The target is a Sigma 54 modulation/S30EA-like ribosomal protein from Microbacteriaceae, possibly a single domain of it.

Target sequence: MQQLTYASKSIVTTDAVTEALLDLVTAIDRQEHSEAVTVPAFTDEGVLVEAKMTLDASSELVAVPVEVAVDDEAAMNEAVASAVEDIRSRIKNNRRTVARPVIEPDPEPYNYEEF

Starting nanobody, numbered sequentially along the chain: QVQLVESGGGLVQAGGSLRLSCAASGRTFSDYSMGWFRQAQGKEREFVATIFWSGRIEYYTNSVKGRFTISRDDATNTVYLQMNSLKPEDTAIYYCAAGLKSSSISDLLRGGYDYWGQGTQVTVSS

A model of the two together, with the target as the first chain:
């Protein structure tokens, strides 16, 4: 578990999520935009909550190891896998440094998946 | 003193939407973390959502994941809770709360806020 300091507050999350977030901040620094990223976070009692963080090129993240006993490991594992997959997709999109090629352009600021 | 006034509660059918508002008077919100809590009849008050004074971090209880969005407008000293895809289990009195930015996240999630509103009733019919 890592205690991650961001925006003058600390969250507790897993090593995998922390590593992915640090890589994402590095990938963002090529463009002046922000991204809202959703990650699992944990209380001091190990209760899973959802944290939504707005990151940009100026974001400063500091991670320090901590010990927190997780209340529901199955829920943690599922939330971690989903968050890491999402962050890795964002890293790829930022490293390409592309506006998505569009046939009928709408002013999309960056590559979001179409739904 | 800070006074918090909730509005926007009411009766809605399951699957519907409501937007709660919390207007604050007194001090500017730039120094406050704002939160929404709810209390169903016969249950303990529970954390719903929190937004920090910077507006860069939001926390949600897992049961409202993907359905509720907290936001703030510092120009009008107002905090909102957009509630979509409402379920009968969301029926409760919803309280707005405000606290100083120095509180730990665990304290805030346990309701360690300095100021509380009077509550607004949300009822979701099946």

All structures and changes in binding described here are predicted by computation, and none has been measured.

The first trial makes the replacement I57->L in the binder's CDR2, where the isoleucine rests against target Y6 and A7. For binding to the target, I57->L is predicted to be beneficial, and it is carried forward. The leucine keeps Y6 and trades A7 for target K9 and I11, while binder Y59 loses touch with I11. Branching farther from the backbone probably helps leucine reach the nonpolar surface of I11 and the lysine's hydrocarbon stem.

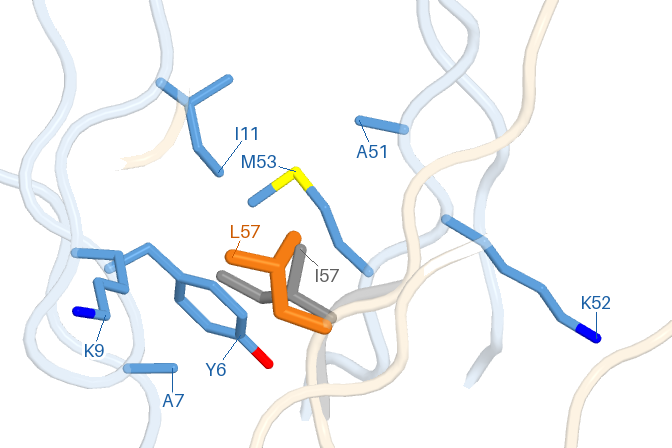
I57->L near target Y6, A7, K9 and I11, with the old side chain gray, the new one orange and target residues blue. Dashes in these pictures mark polar contacts in a single prediction; a bond that most other predictions lack is treated as absent in the text.

The next trial combines S54->M/I105->V. S54, in CDR2, grazes target A7, and I105, in CDR3, grazes target S10. What this variant does to predicted binding, relative to the best design so far, is essentially nothing, and it is not kept. The methionine finds no lasting partner, the valine only brushes target K9 and S10, and binder Y59 regains target I11. Both positions seem too peripheral for these changes to matter.

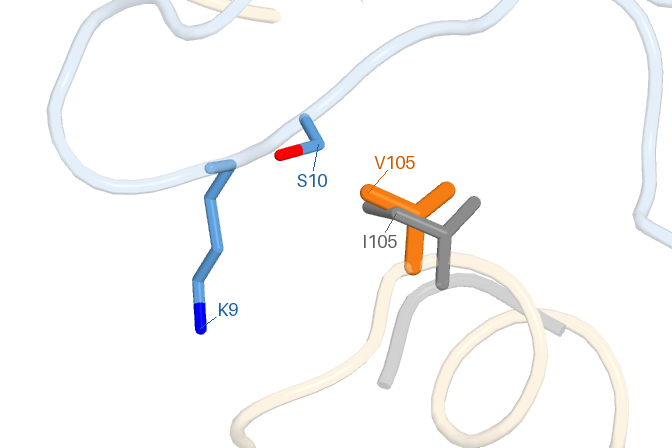
I105->V beside target K9 and S10.

R56->N/Y59->H changes CDR2. Binder R56 lies against target Y6 and T54, hydrogen-bonds to the T54 backbone and forms a salt bridge with target D56, while binder Y59 covers target V49 and A51. Predicted affinity after these replacements stands far below that of the best design so far, and they are dropped. The variant cannot be placed reliably on the target. Asparagine lacks arginine's reach and charge, and histidine offers less nonpolar surface than tyrosine, so either could be responsible.

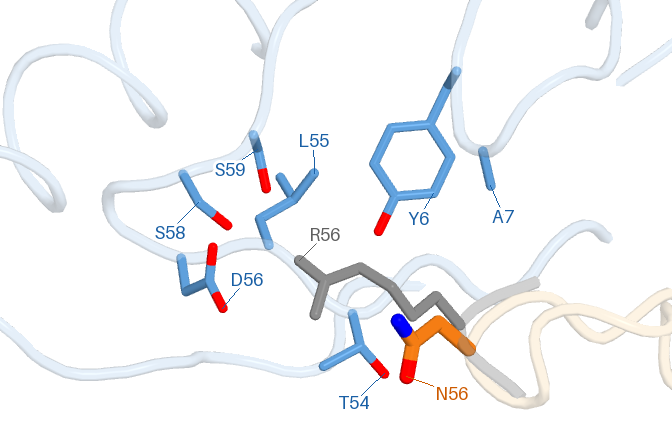
R56->N, laid onto the earlier design's pose, near target Y6, T54 and D56.

In F52->M/S103->L, both binder positions face target K9: F52 in CDR2 leans on it, and S103 in CDR3 hydrogen-bonds to it through the main chain. For binding, the pair is computed to be beneficial, and both replacements join I57->L. M52 and L103 make the same contacts as their predecessors, so these do not explain the gain. Flexible aliphatic side chains may fit better around the lysine, but neither replacement can be credited alone.

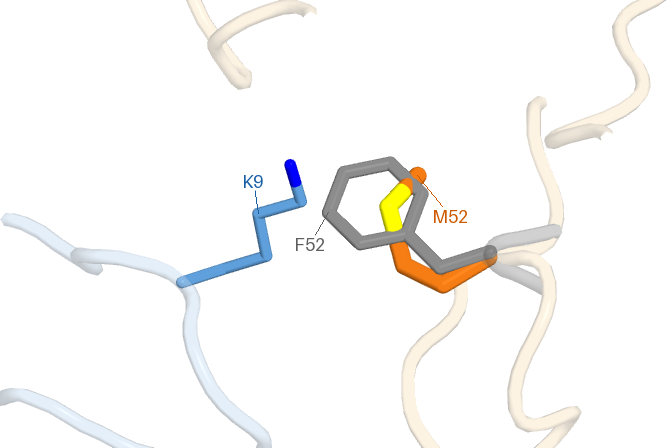
F52->M beside target K9.

S102->G removes a CDR3 side chain that only skims target K9. Its predicted effect is to reduce binding relative to the best design so far, and the serine stays. The glycine skims K9 too, so no lost contact accounts for this. It may loosen the backbone between binder K101 and L103, both of which use that backbone to hydrogen-bond to K9.

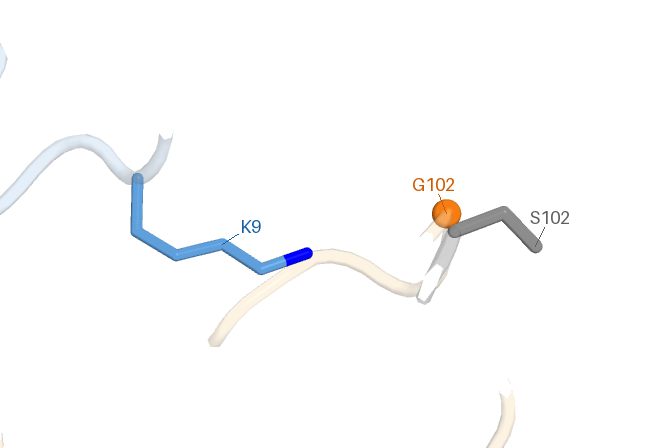
S102->G beside target K9.

G55->A adds a methyl group at a CDR2 position with no persistent target contact. Computed affinity after G55->A stands level with that of the best design so far, which is retained. The alanine brushes target T54, binder R56 gains a hydrogen bond to target Y6, and binder Y59 reaches target I11. There appears to be room for a methyl here, but little to gain from it.

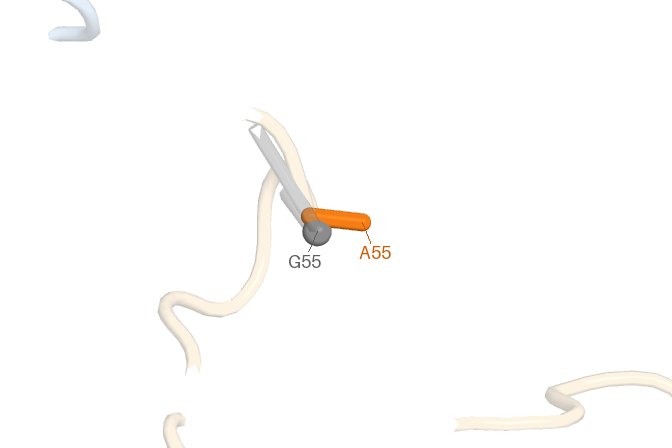
G55->A, with no target residue close enough to be drawn.

The following trial is L57->P/Y59->S. Binder L57 sits against target Y6, K9 and I11, and binder Y59 against target V49 and A51. For binding, this pair is predicted to be severely detrimental, and it is discarded. No dependable model of the complex emerges. Proline could distort the stretch of CDR2 that pairs with the target's strand, and serine gives up the ring that covers V49 and A51, though their effects cannot be separated.

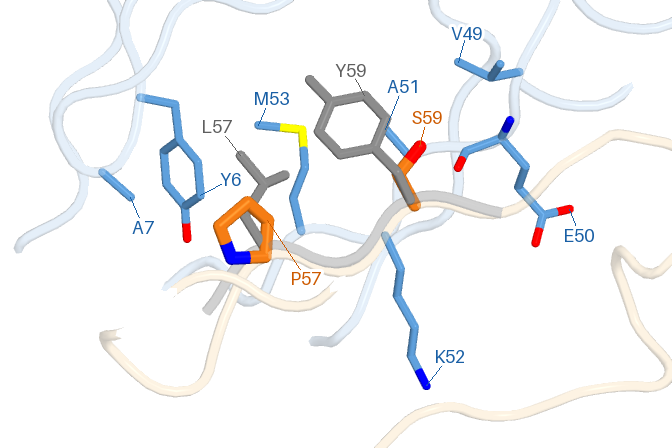
L57->P/Y59->S, laid onto the earlier design's pose, near target Y6, V49 and A51.

W53->H alters a CDR2 residue in marginal contact with target K9. What the variant is predicted to do to binding is improve it, and H53 becomes part of the best design so far. The histidine lightly touches target A7 and K9, and binder R56 gains a hydrogen bond to target Y6. That bond also appeared with G55->A, without benefit, so it is a doubtful explanation. A smaller, more polar ring may simply suit this edge of the interface.

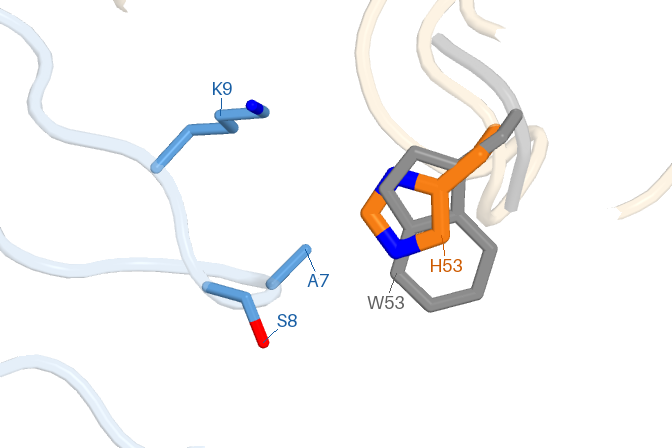
W53->H near target A7, S8 and K9.

E58->T is tried next. Binder E58, in CDR2, pairs backbone to backbone with target K52 and also lies along that residue. Predicted affinity after E58->T stands far below that of the best design so far, so the glutamate remains. The model no longer settles on a trustworthy binding mode. Since threonine could in principle make the same backbone bond, the side chain probably matters, through its length or its negative charge near the lysine.

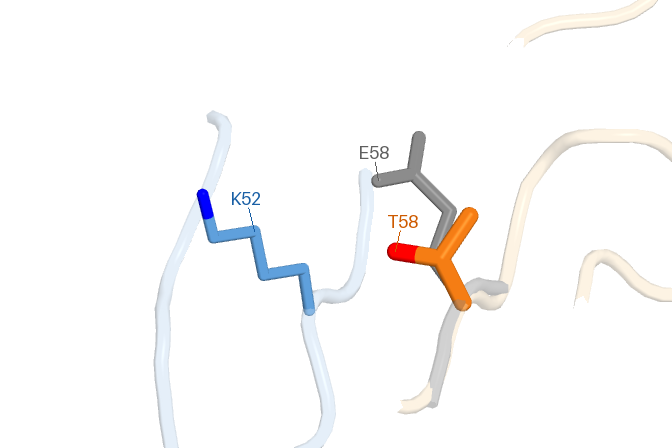
E58->T beside target K52.

R56->E reverses the charge of the binder arginine that touches and hydrogen-bonds to target Y6 and T54 and forms the salt bridge with target D56. For binding, R56->E is predicted to be strongly detrimental, and it is rejected. The glutamate still touches Y6 and keeps the backbone pairing with T54, but the other hydrogen bonds and the salt bridge vanish, and binder L57 loses target K9. The likely cause is an acid placed near D56, where a positive hydrogen-bond donor used to be.

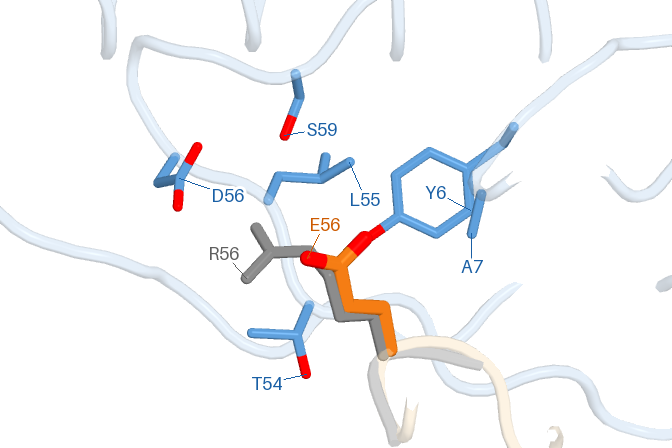
R56->E near target Y6, T54 and D56.

G55->A/S104->D pairs the CDR2 alanine with a CDR3 replacement, at binder positions that have no stable contact with the target. The computed effect on binding, relative to the best design so far, is essentially nil, and neither is kept. A55 again brushes target T54, and D104 finds no partner. As G55->A was also neutral alone, the aspartate seems to be tolerated without contributing.

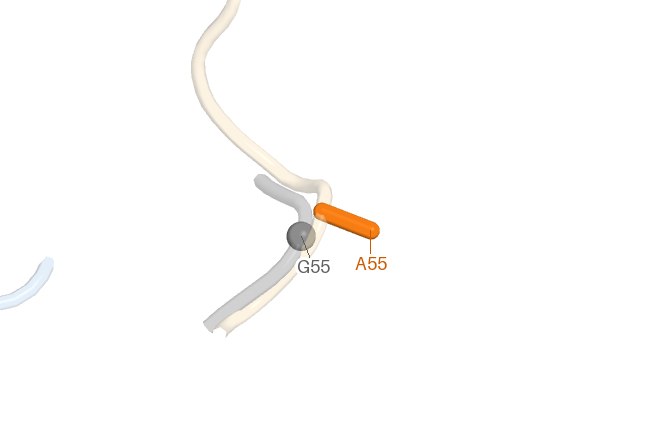
G55->A, which has no target residue near enough to show.

In L57->D/L103->W, binder L57 starts out against target K9 and I11, and binder L103 with a main-chain hydrogen bond to K9. Predicted affinity falls far below that of the best design so far, and both leucines stay. D57 touches target Y6 and forms a salt bridge with K9, but leaves I11, and W103 loses its hold on the target. Nearby, binder R56 loses its bond to Y6, binder Y59 shifts from target V49 to I11, and binder N62 meets target L48. The new charge pair apparently cannot offset the lost nonpolar contact, the bulky tryptophan, or both.

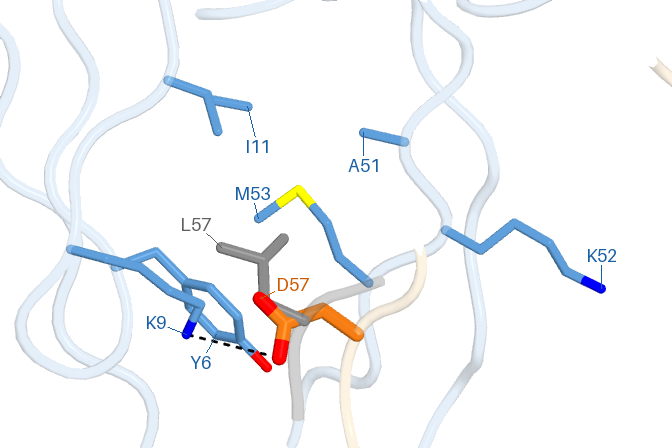
L57->D near target Y6, K9 and I11.

R56->W/K101->D removes positive charge from both loops. Binder R56 engages target Y6, T54 and D56, and binder K101, in CDR3, hydrogen-bonds through its backbone to target K9. For binding, the combination is modelled as detrimental, and it is set aside. W56 still lies against Y6 and T54 and keeps the backbone pairing, but loses the arginine's side-chain hydrogen bonds and salt bridge. D101 keeps its backbone bond and adds a salt bridge to K9. The polar losses at binder position 56 plausibly outweigh that addition, although the replacements are not tested apart.

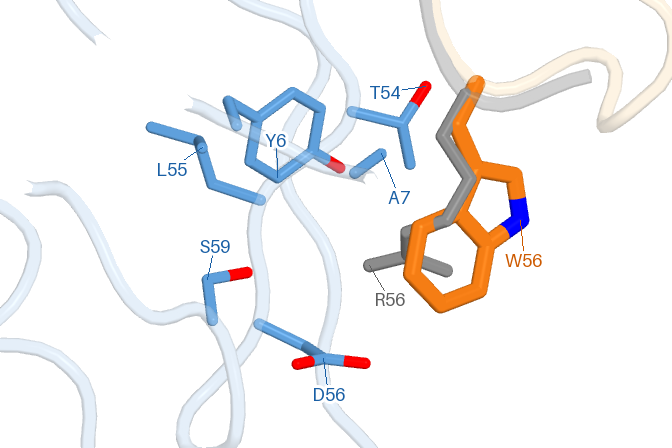
R56->W near target Y6, T54 and D56.

M52->W/S106->H enlarges binder M52, which rests on target K9, and binder S106, a CDR3 residue hydrogen-bonded to target D44. What this variant does to predicted binding is reduce it sharply, and the best design so far is unchanged. W52 spreads across target A7, S8 and K9, while H106 meets target T43 and D44 without the hydrogen bond. Binder L57 moves from K9 to target M53. The larger rings touch more of the target, but perhaps at the cost of crowding their neighbors and sacrificing a polar contact.

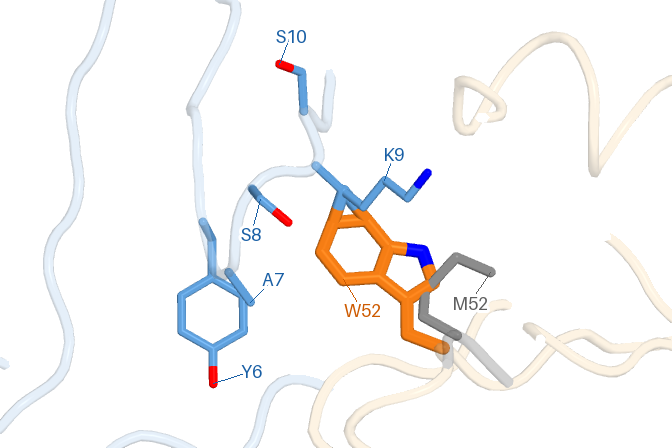
M52->W near target A7, S8 and K9.

R56->T/S106->Y replaces the binder arginine that spans target Y6, T54 and D56, along with the binder serine bonded to target D44. Computed affinity stands far below that of the best design so far, and the pair is not adopted. The binder's position on the target becomes uncertain. Threonine is short and uncharged, so it cannot supply the salt bridge, and tyrosine may be too large beside D44.

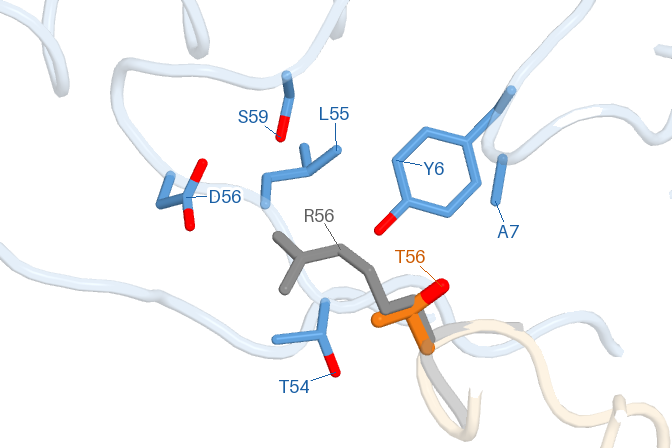
R56->T, from R56->T/S106->Y, laid onto the earlier design's pose near target Y6, T54 and D56.

R56->T/S106->V acts on the same binder residues, and so on the same contacts with target Y6, T54, D56 and D44. For binding, this pair too is predicted to be highly detrimental, and it is dropped. Again no credible complex is obtained. A similar result with a much smaller residue at 106 casts suspicion on the shared R56->T, but valine also lacks serine's hydroxyl and may contribute.

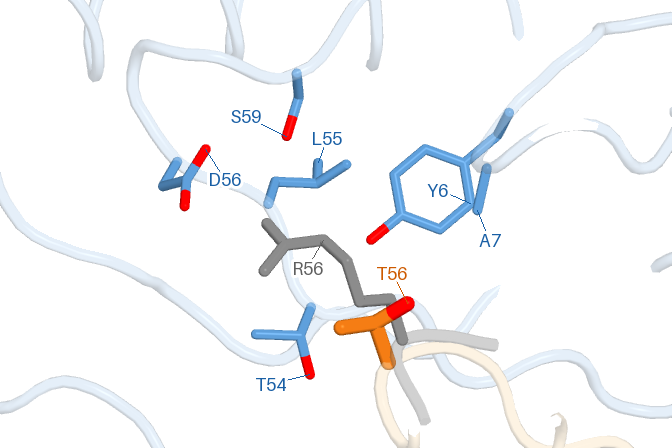
R56->T, from R56->T/S106->V, laid onto the earlier design's pose near target Y6, T54 and D56.

S54->G/S106->T involves binder S54, in faint contact with target A7, and binder S106, with its hydrogen bond to target D44. The variant is expected to reduce binding relative to the best design so far, and both serines are retained. G54 has no regular contact, T106 keeps the bond to D44, and binder L57 and Y60 gain contact with target M53 and E50, respectively. These contacts do little to explain the decline. Added flexibility in CDR2 or an awkward methyl near D44 could each play a part.

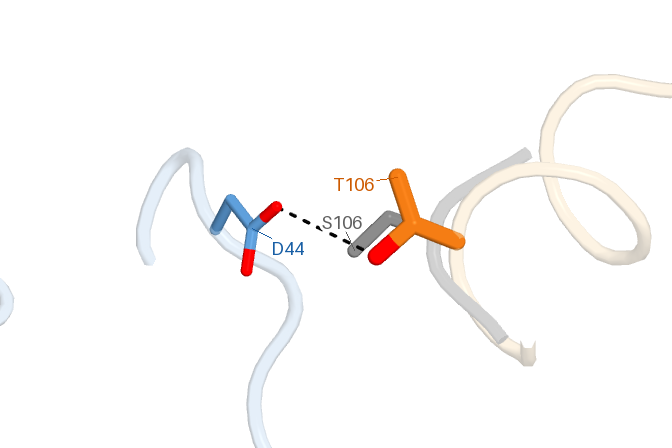
S106->T beside target D44.

S104->D/L108->W changes CDR3 residues that make no sustained contact with the target. Predicted affinity after these replacements stands above that of the best design so far, and both are kept. Neither new residue engages the target, but the loop's contacts shift. Binder L109 gains target T43 and V47, binder S106 now bonds to the backbone of target D44 instead of its side chain, and binder I105 leaves target K9. The benefit is probably indirect, through the shape of CDR3. The earlier neutral result with S104->D points toward the tryptophan, though L108->W is never tried alone.

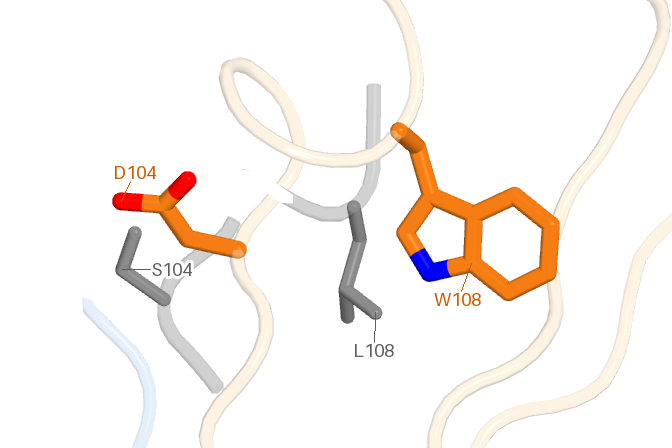
S104->D/L108->W, with no target residue close enough to be drawn.

The best design overall carries F52->M/W53->H/I57->L/S103->L/S104->D/L108->W. Its interface is modelled with confidence, and it is predicted to bind far better than the starting nanobody.

Final sequence: QVQLVESGGGLVQAGGSLRLSCAASGRTFSDYSMGWFRQAQGKEREFVATIMHSGRLEYYTNSVKGRFTISRDDATNTVYLQMNSLKPEDTAIYYCAAGLKSLDISDWLRGGYDYWGQGTQVTVSS

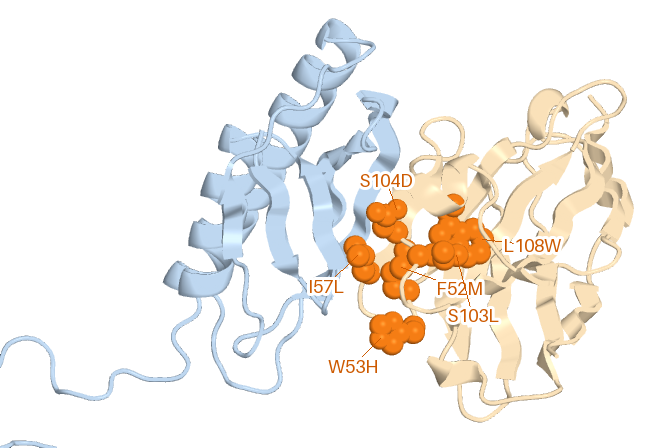
The whole final complex, with the target pale blue, the binder pale orange and the side chains that differ from the start as orange spheres.

Against this target, the predictions favor a binder whose R56, E58 and Y60 pair backbone to backbone with target T54, K52 and E50. Binder position 56 appears to need a long, positive side chain that reaches target D56 while lying against Y6, and every variant lacking the arginine does worse. Position 58 prefers glutamate to threonine beside target K52. Nonpolar contact is favored between them and just beyond, with leucine at binder 57 against target K9 and I11, and tyrosine at binder 59 over target V49 and A51, although Y59 is only ever replaced in pairs.

Around target K9, the favored arrangement is binder M52, H53 in place of tryptophan, and backbone hydrogen bonds from K101 and L103, with serine kept between them. Farther along CDR3, the small, polar S106 bonds to target D44, I105 and L109 cover target V49, and R110 forms salt bridges with target D44 and E45. Residues that do not touch the target, such as D104 and W108 together, may help by shaping this loop.

The predictions argue against an acid at binder 56 and glycine at 102 and, less certainly because they come in pairs, against proline or aspartate at 57 and bulky rings at 52, 103 or 106. A new salt bridge to target K9 does not rescue either variant that makes one, so the existing polar contacts and nonpolar fit are best preserved before more are added.